Substitutions in a nanobody against Avd

The target was the bacterial diversity-generating retroelement protein Avd: MPQNEDILTLSYDFLKSLVPILSKFPRDQKFLLADRMQTLTHDILDDFIGAYYTKDKAEKIARLKPANVKLERLRFAVRLSHDLKLLSNQHYGVISRKINEMGGSLGNWLKFLEGKMSSR

The starting nanobody, numbered sequentially along its chain, was: QVQLVESGGGLVQAGGSLKVSCAASGRPLFMYAVAWFRQAPGKEREFVSGINVGDTTKYADSVKGRFTISRDNTKNTVSLQMDSLKPEDTAVYYCAASKFFARVISSPDGADYWGQGTQVTVSS

Backbone model:
């Protein structure tokens, strides 16, 4: 398995990095995107923590597959926030790169657990 | 889900100090915005103080300069140090938490989880 602490550290740092960015979203009807991004990010980190501390392989997979779906929903929410001018080009780039890193680490973890990423 | 338990309430003389704490089980509080609310008999629950995940804080005007909110991630707690207490601070103090980690919770409808409350009584 790739380093589990790396995905937890990356995800926690990602969550904290969103605080100043999302705090600046306007409070009108666009505010729902900030709430959506917060809920998705929070629940993704919660899934990673749960899978990290679960010993059973099948249980780890069952926790991690929904996290993959949540990451894709988060990508969409981030893109929509950028298209609506709620994120600068710089913030969009940084956030997108961090989501890609999280997605890559999650994907490798699932491949390892499912036996698709054997040692070569 | 997160379970919140308040402690540290009690009876104190006006001008005194008291520290109330909110402990969490089931989930780490470092991922939650946390706030303190209070409710005196016959009154609506009112905002006292809040702290987000980035440690941005907010205080009700009536407690500014007297109350301090703090987070201790090692103990998985959020505490409210209450100095220069007045009889009007008498209330049940509630801890609240929200998944909206970037906000400072400032109204009851912004909270997802609540503790059971701890009584603070300030005698004159």
């Amino acid at each position: 398995m790739p380093q589990n602490e790396d995905i937890l550290t990356l995800s926690y740092d990602f969550l904290k990095s969103l605080v100043p960015i999302l705090s600046k979203f306007p409070r009108d009807q666009k505010f729902l995107l900030a709430d959506r991004m917060q809920t998705l990010t929070h629940d993704i980190l919660d899934d990673f923590i749960g899978a990290y501390y679960t010993k059973d392989k099948a249980e780890k997979i069952a926790r991690l597959k929904p996290a993959n779906v949540k990451l894709e929903r988060l990508r969409f929410a981030v893109r929509l926030s950028h298209d609506l001018k709620l994120l600068s080009n710089q913030h969009y780039g940084v956030i997108s790169r961090k989501i890609n890193e999280m997605g890559g680490s999650l994907g490798n973890w699932l491949k390892f657990l499912e036996g698709k990423m054997s040692s070569r | 889900q997160v379970q919140l338990v308040e402690s540290g309430g009690g009876l104190v003389q006006a001008g005194g100090s008291l520290k109330v704490s909110c402990a969490a089980s089931g989930r780490p509080l470092f991922m939650y915005a946390v706030a303190w609310f209070r409710q005196a008999p016959g009154k609506e629950r009112e905002f006292v103080s809040g702290i987000n995940v980035g440690d941005t804080t907010k205080y009700a005007d009536s407690v500014k300069g007297r109350f301090t909110i703090s987070r201790d991630n090692t103990k998985n707690t959020v505490s409210l140090q209450m100095d220069s207490l007045k009889p009007e601070d008498t209330a049940v103090y509630y801890c609240a938490a929200s998944k909206f980690f970037a906000r400072v919770i400032s109204s009851p409808d912004g909270a997802d989880y609540w503790g059971q409350g701890t009584q603070v009584t300030v005698s004159s």

Every structure and every effect on binding described here was predicted by computer, not measured.

Step 1 made the substitution F101L in the nanobody's CDR3, and the modelled interface deteriorated sharply. Phe101 had rested against the target's helical residues Leu15, Leu18, Val19, Gln38 and Thr41, with a backbone hydrogen bond to Gln38. With leucine, no reliable binding arrangement emerged. Leucine is also hydrophobic, but may be too small to fill this site. The starting design remained the parent, the best so far, on which each step was built and judged.

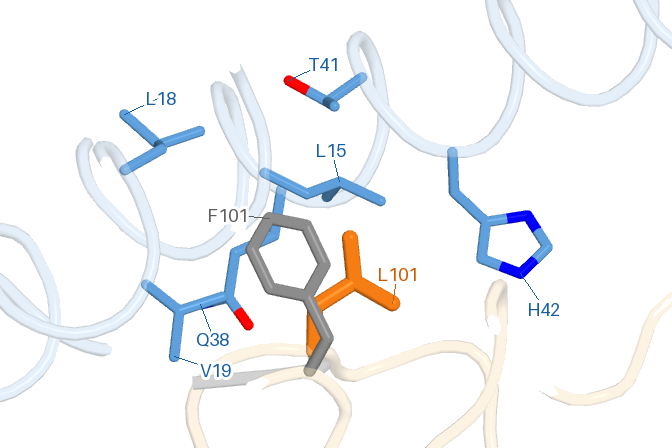
F101L is shown with the old side chain in gray, the new one in orange, and target residues including Leu15, Val19 and Gln38 in blue. Each close-up shows one of several predicted models, with close polar atoms joined by dashes; the text counts only contacts that most of the models share.

Step 2 tried F101S, which also brought a large deterioration in the modelled interface. The complex could not be predicted with confidence. A small, polar serine would presumably leave the target's Leu15, Leu18 and Val19 uncovered. The parent was kept.

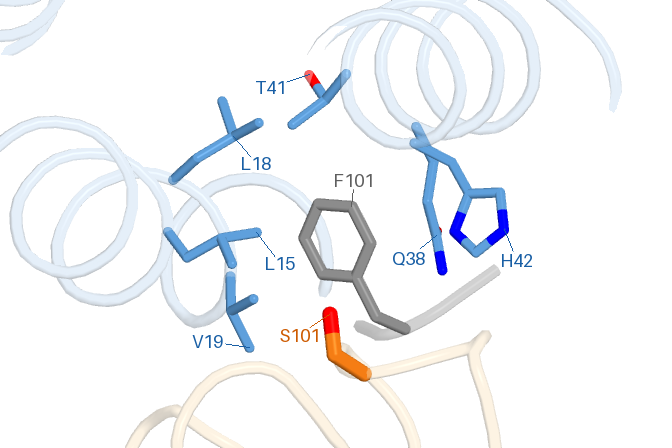
F101S is shown beside the target's Leu15, Leu18, Val19 and Gln38.

In step 3, M31R in CDR1 was paired with F100Y in CDR3. The modelled interface deteriorated, and neither was adopted. Met31 had touched the target's His42, Leu45 and Asp46; arginine kept the first two, hydrogen-bonded to His42 and formed a salt bridge with Asp46. Tyr100 met the target's Asp35 and Gln38, as phenylalanine had. A few contacts appeared elsewhere, but the nanobody's Lys99 lost its salt bridge to the target's Asp43, and its Arg27 stopped packing against Asp46. The new polar bonds may not have repaid those losses.

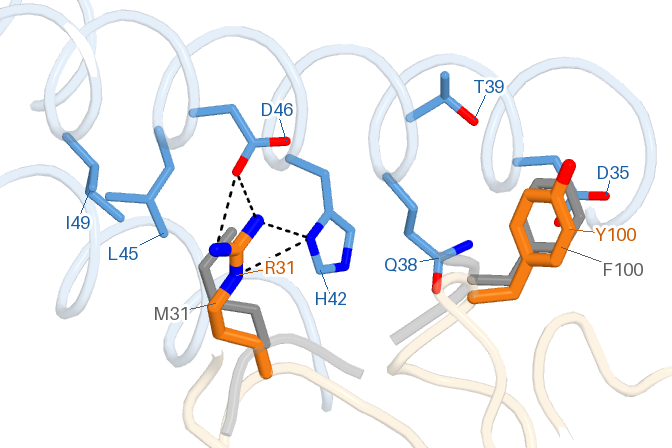
M31R and F100Y are shown with the target's Asp35, Gln38, His42, Leu45 and Asp46.

Step 4 combined Y32N in CDR1 with G54V in CDR2, and the modelled interface improved. Asn32 replaced tyrosine's packing against the target's His42 with a hydrogen bond. Gly54 had only grazed the target's Val19, whereas valine lay against both Val19 and Lys16. The nanobody's Met31 also reached the target's Ile49, although its Val53 and Arg27 lost packing against Val19 and Asp46, respectively. The added nonpolar surface at position 54 plausibly helped, but neither substitution was tested alone. This variant became the parent.

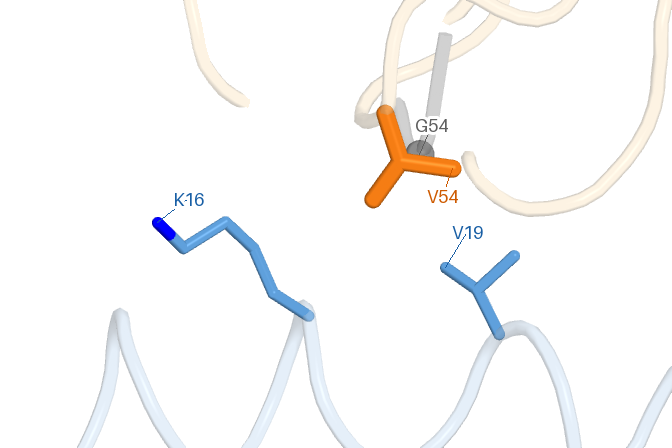
G54V is shown next to the target's Lys16 and Val19.

With F100L in step 5, the modelled interface improved again, and leucine was carried forward. It packed against the same target residues as phenylalanine, Asp35 and Gln38, so the contacts did not explain the gain. This position evidently did not require a ring.

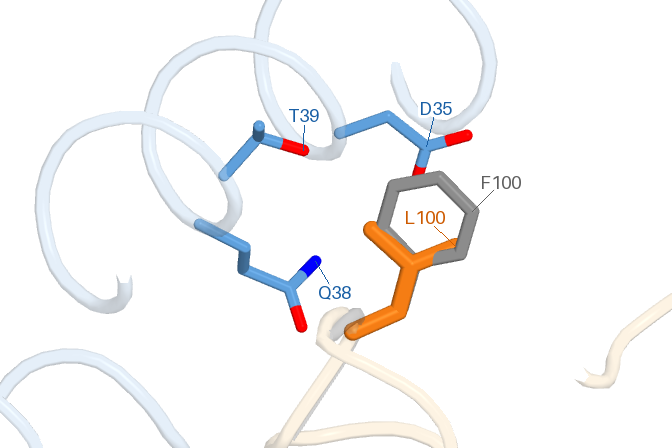
F100L is shown near the target's Asp35, Gln38 and Thr39.

Step 6 introduced M31W, V54Q, K99Y and R103L. The modelled interface deteriorated severely, with no dependable placement of the nanobody, and the parent stood. In the parent, the CDR3 residues Lys99 and Arg103 formed salt bridges with the target's Asp43 and Asp35, and Arg103 also leaned on its Phe31. Losing both charges was a plausible cause, although a bulky tryptophan at 31 or a polar glutamine at 54 could have contributed.

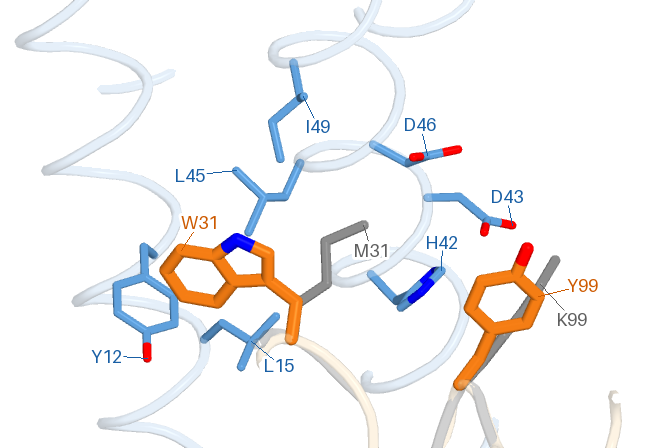
M31W and K99Y are overlaid on the parent's pose, near the target's His42, Asp43, Leu45 and Asp46.

Step 7, R27S with N32Y in CDR1, left the modelled interface essentially unchanged. Serine gave up Arg27's salt bridge with the target's Asp46 and scarcely reached that residue, while Tyr32 traded the hydrogen bond to the target's His42 for packing. Either both differences mattered little or they cancelled. The parent was not replaced.

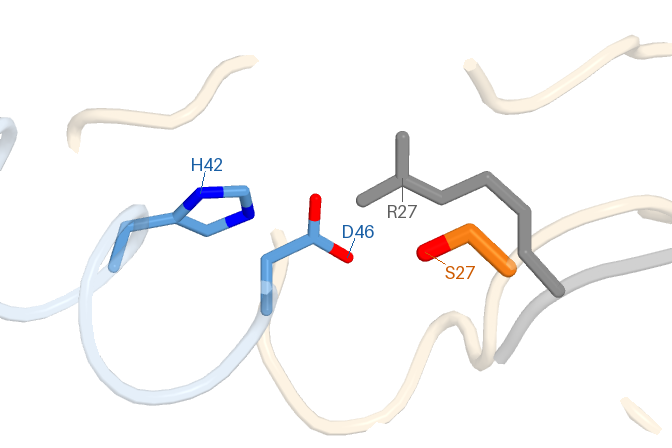
R27S is shown with the target's His42 and Asp46.

Step 8 brought together F30P, L100I, R103Y and Y113N. A steep deterioration of the modelled interface followed, leaving no trustworthy complex, and the set was dropped. Proline removed the CDR1 ring that had lain against the target's Tyr12 and may have constrained the loop, while Tyr103 could not keep the salt bridge to the target's Asp35. Isoleucine altered the branching at position 100, and the nanobody's Tyr113 had made only glancing contact with the target's His42. No single cause could be separated.

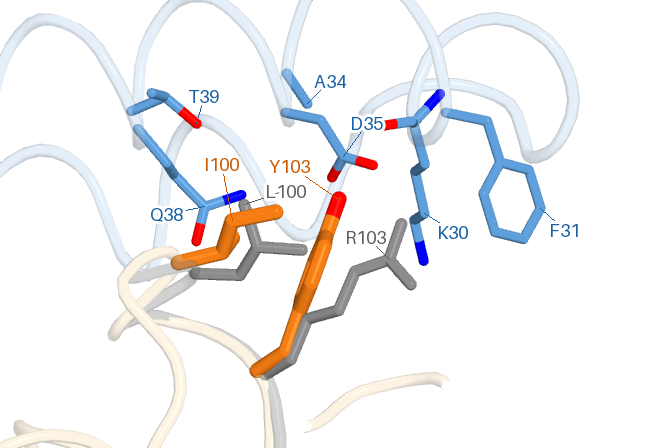
R103Y and L100I are overlaid on the parent's pose, near the target's Phe31, Asp35 and Gln38.

Step 9 tested F101M alone, and the modelled interface deteriorated greatly. Methionine kept the target's Leu15, Gln38 and Thr41, retained the backbone hydrogen bond and added His42, but lost Leu18 and Val19. The nanobody's Val53 regained contact with Val19, to little apparent benefit. A slender, flexible chain seemed unable to cover the patch as a broad ring did. Phe101 stayed.

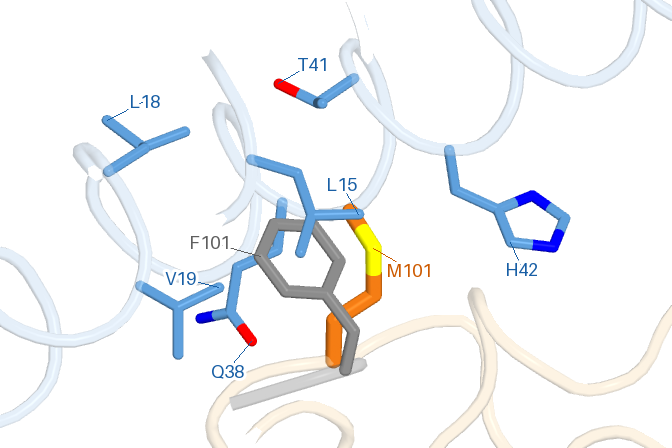
F101M is shown among the target's Leu15, Leu18, Val19, Gln38 and His42.

In step 10, the substitutions were R27H, M31I, L100F and R103V. The modelled interface deteriorated heavily, the nanobody's position became uncertain, and the parent was retained. Phe100 had been tolerated earlier, as had the loss of Arg27. Suspicion therefore fell more on Val103, which could not pair with the target's Asp35, and on Ile31, which might not span the target's His42, Leu45, Asp46 and Ile49 as methionine had.

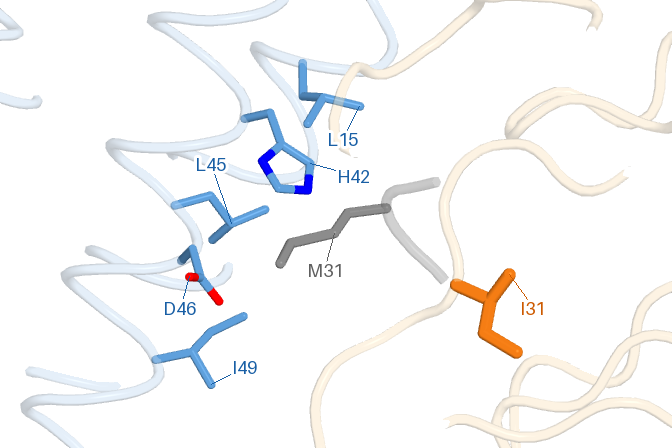
M31I is overlaid on the parent's pose, beside the target's His42, Leu45, Asp46 and Ile49.

Step 11 applied R27S, N32Y, L100Y and D112H. The modelled interface improved, and all four passed into the new parent. Ser27 and Tyr32 behaved as in step 7. Tyr100 kept leucine's contacts with the target's Asp35 and Gln38 and extended to Thr39, a polar surface that could suit a hydroxyl-bearing ring. CDR3 position 112 had no persistent target contact before or after, though removing a negative charge might favor binding to an acidic face. Since the first two substitutions had been neutral together, the gain probably involved Tyr100, His112 or both.

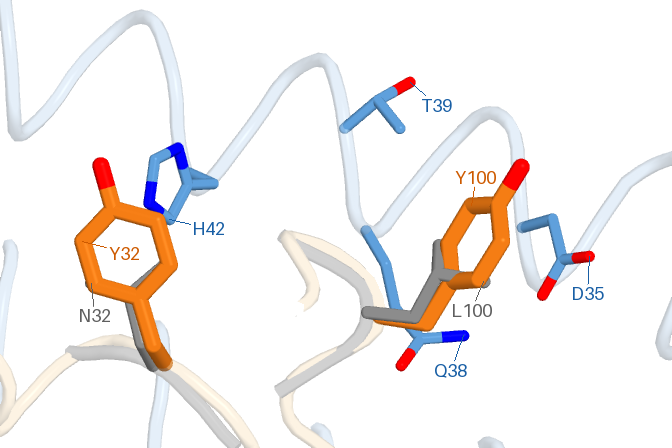
L100Y and N32Y are shown with the target's Asp35, Gln38, Thr39 and His42.

Step 12 paired S27D with K99T. The modelled interface deteriorated drastically, yielding no credible docked arrangement, and both were discarded. Threonine removed Lys99's salt bridge with the target's Asp43 and was probably too short to keep its packing on His42. Aspartate placed a negative charge near the target's Asp46. Both shifts would be expected to weaken attraction to this acidic helix.

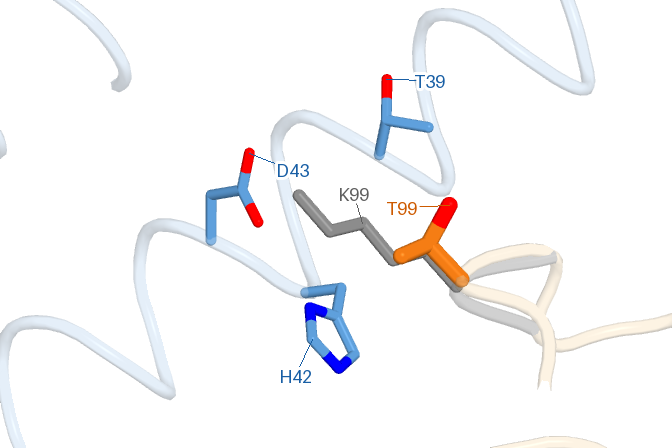
K99T is overlaid on the parent's pose, near the target's Thr39, His42 and Asp43.

After F30V, Y32H, Y100L and F101H in step 13, the modelled interface deteriorated by a wide margin. Val30 still touched the target's Tyr12, and His32 both packed against and hydrogen-bonded to its His42, but Leu100 kept only Asp35. His101 gained a hydrogen bond to the backbone of the target's Leu15 while losing Leu18, Val19 and Thr41. The nanobody's Met31, Val54 and Lys99 each shed a contact too. The smaller, polar ring at 101 was a likely contributor, given the earlier results there. The parent stayed.

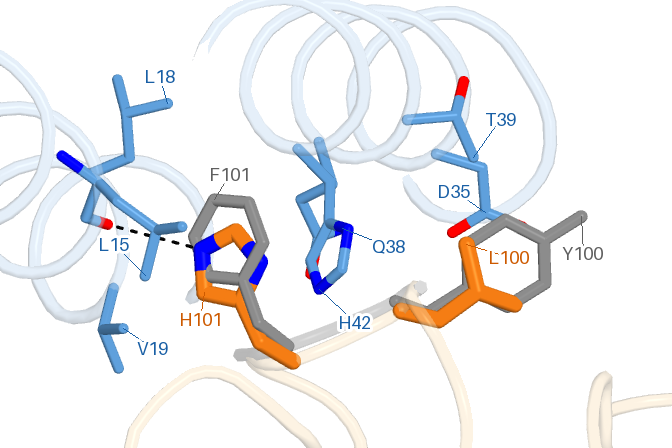
F101H and Y100L are shown with the target's Leu15, Leu18, Val19, Asp35 and Gln38.

Step 14 made S27N, M31N, Y32Q and R103M, and the modelled interface deteriorated so much that no convincing complex remained. Asn31 was probably a poor partner for the target's Leu45 and Ile49, and Gln32 lacked the ring that had met its His42. Met103 kept a long side chain but not the charge for the target's Asp35. The effects could not be disentangled, and none was kept.

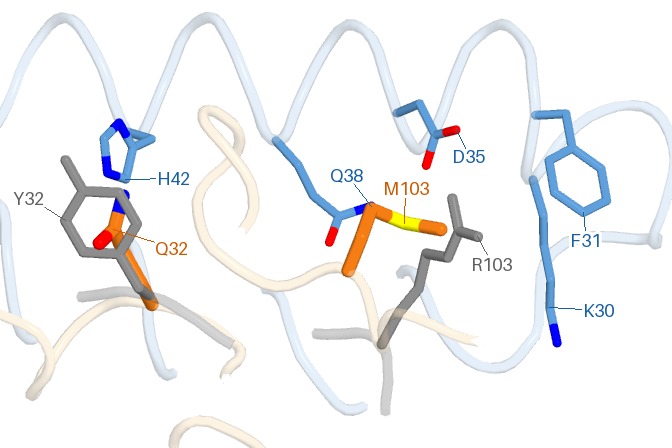
R103M and Y32Q are overlaid on the parent's pose, near the target's Phe31, Asp35 and His42.

Step 15 tried V54Y, which caused a major deterioration of the modelled interface. Tyrosine touched the target's Lys16 and Val19 just as valine had, so the contacts offered no explanation; the larger ring may have fitted awkwardly. Val54 was retained.

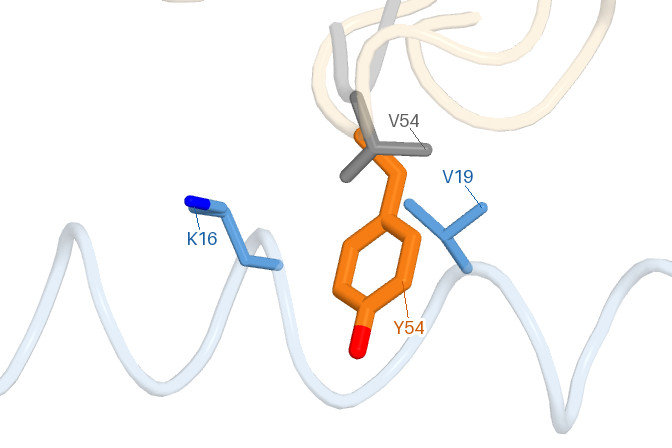
V54Y is shown beside the target's Lys16 and Val19.

The best design came from step 11 and differed from the start by R27S, G54V, F100Y and D112H. Its modelled interface was greatly improved over the original and was predicted with confidence. Its sequence was: QVQLVESGGGLVQAGGSLKVSCAASGSPLFMYAVAWFRQAPGKEREFVSGINVVDTTKYADSVKGRFTISRDNTKNTVSLQMDSLKPEDTAVYYCAASKYFARVISSPDGAHYWGQGTQVTVSS

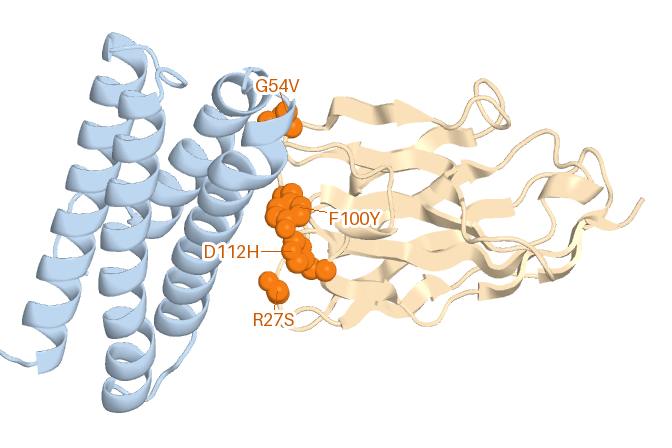
The final complex is shown with the target in pale blue, the nanobody in pale orange, and side chains that differ from the start as orange spheres.

Against Avd, the predictions favored hydrophobic packing flanked by positive charges. The clearest preference was for phenylalanine at nanobody position 101, over the target's Leu15, Leu18 and Val19; leucine, serine and methionine each fell far short. Position 54 favored compact valine over tyrosine beside the target's Lys16 and Val19. Position 100 accepted leucine or tyrosine against the target's Asp35 and Gln38, and positions 27 and 32 allowed some variation.

The predictions also favored keeping the nanobody's Lys99 and Arg103 opposite the target's Asp43 and Asp35, its Met31 along Leu45 and Ile49, and its Phe30 against Tyr12, although these were only ever changed in combinations. They argued against removing those two charges, shrinking the side chain at 101, enlarging the one at 54, or assuming that extra hydrogen bonds would make up for lost packing.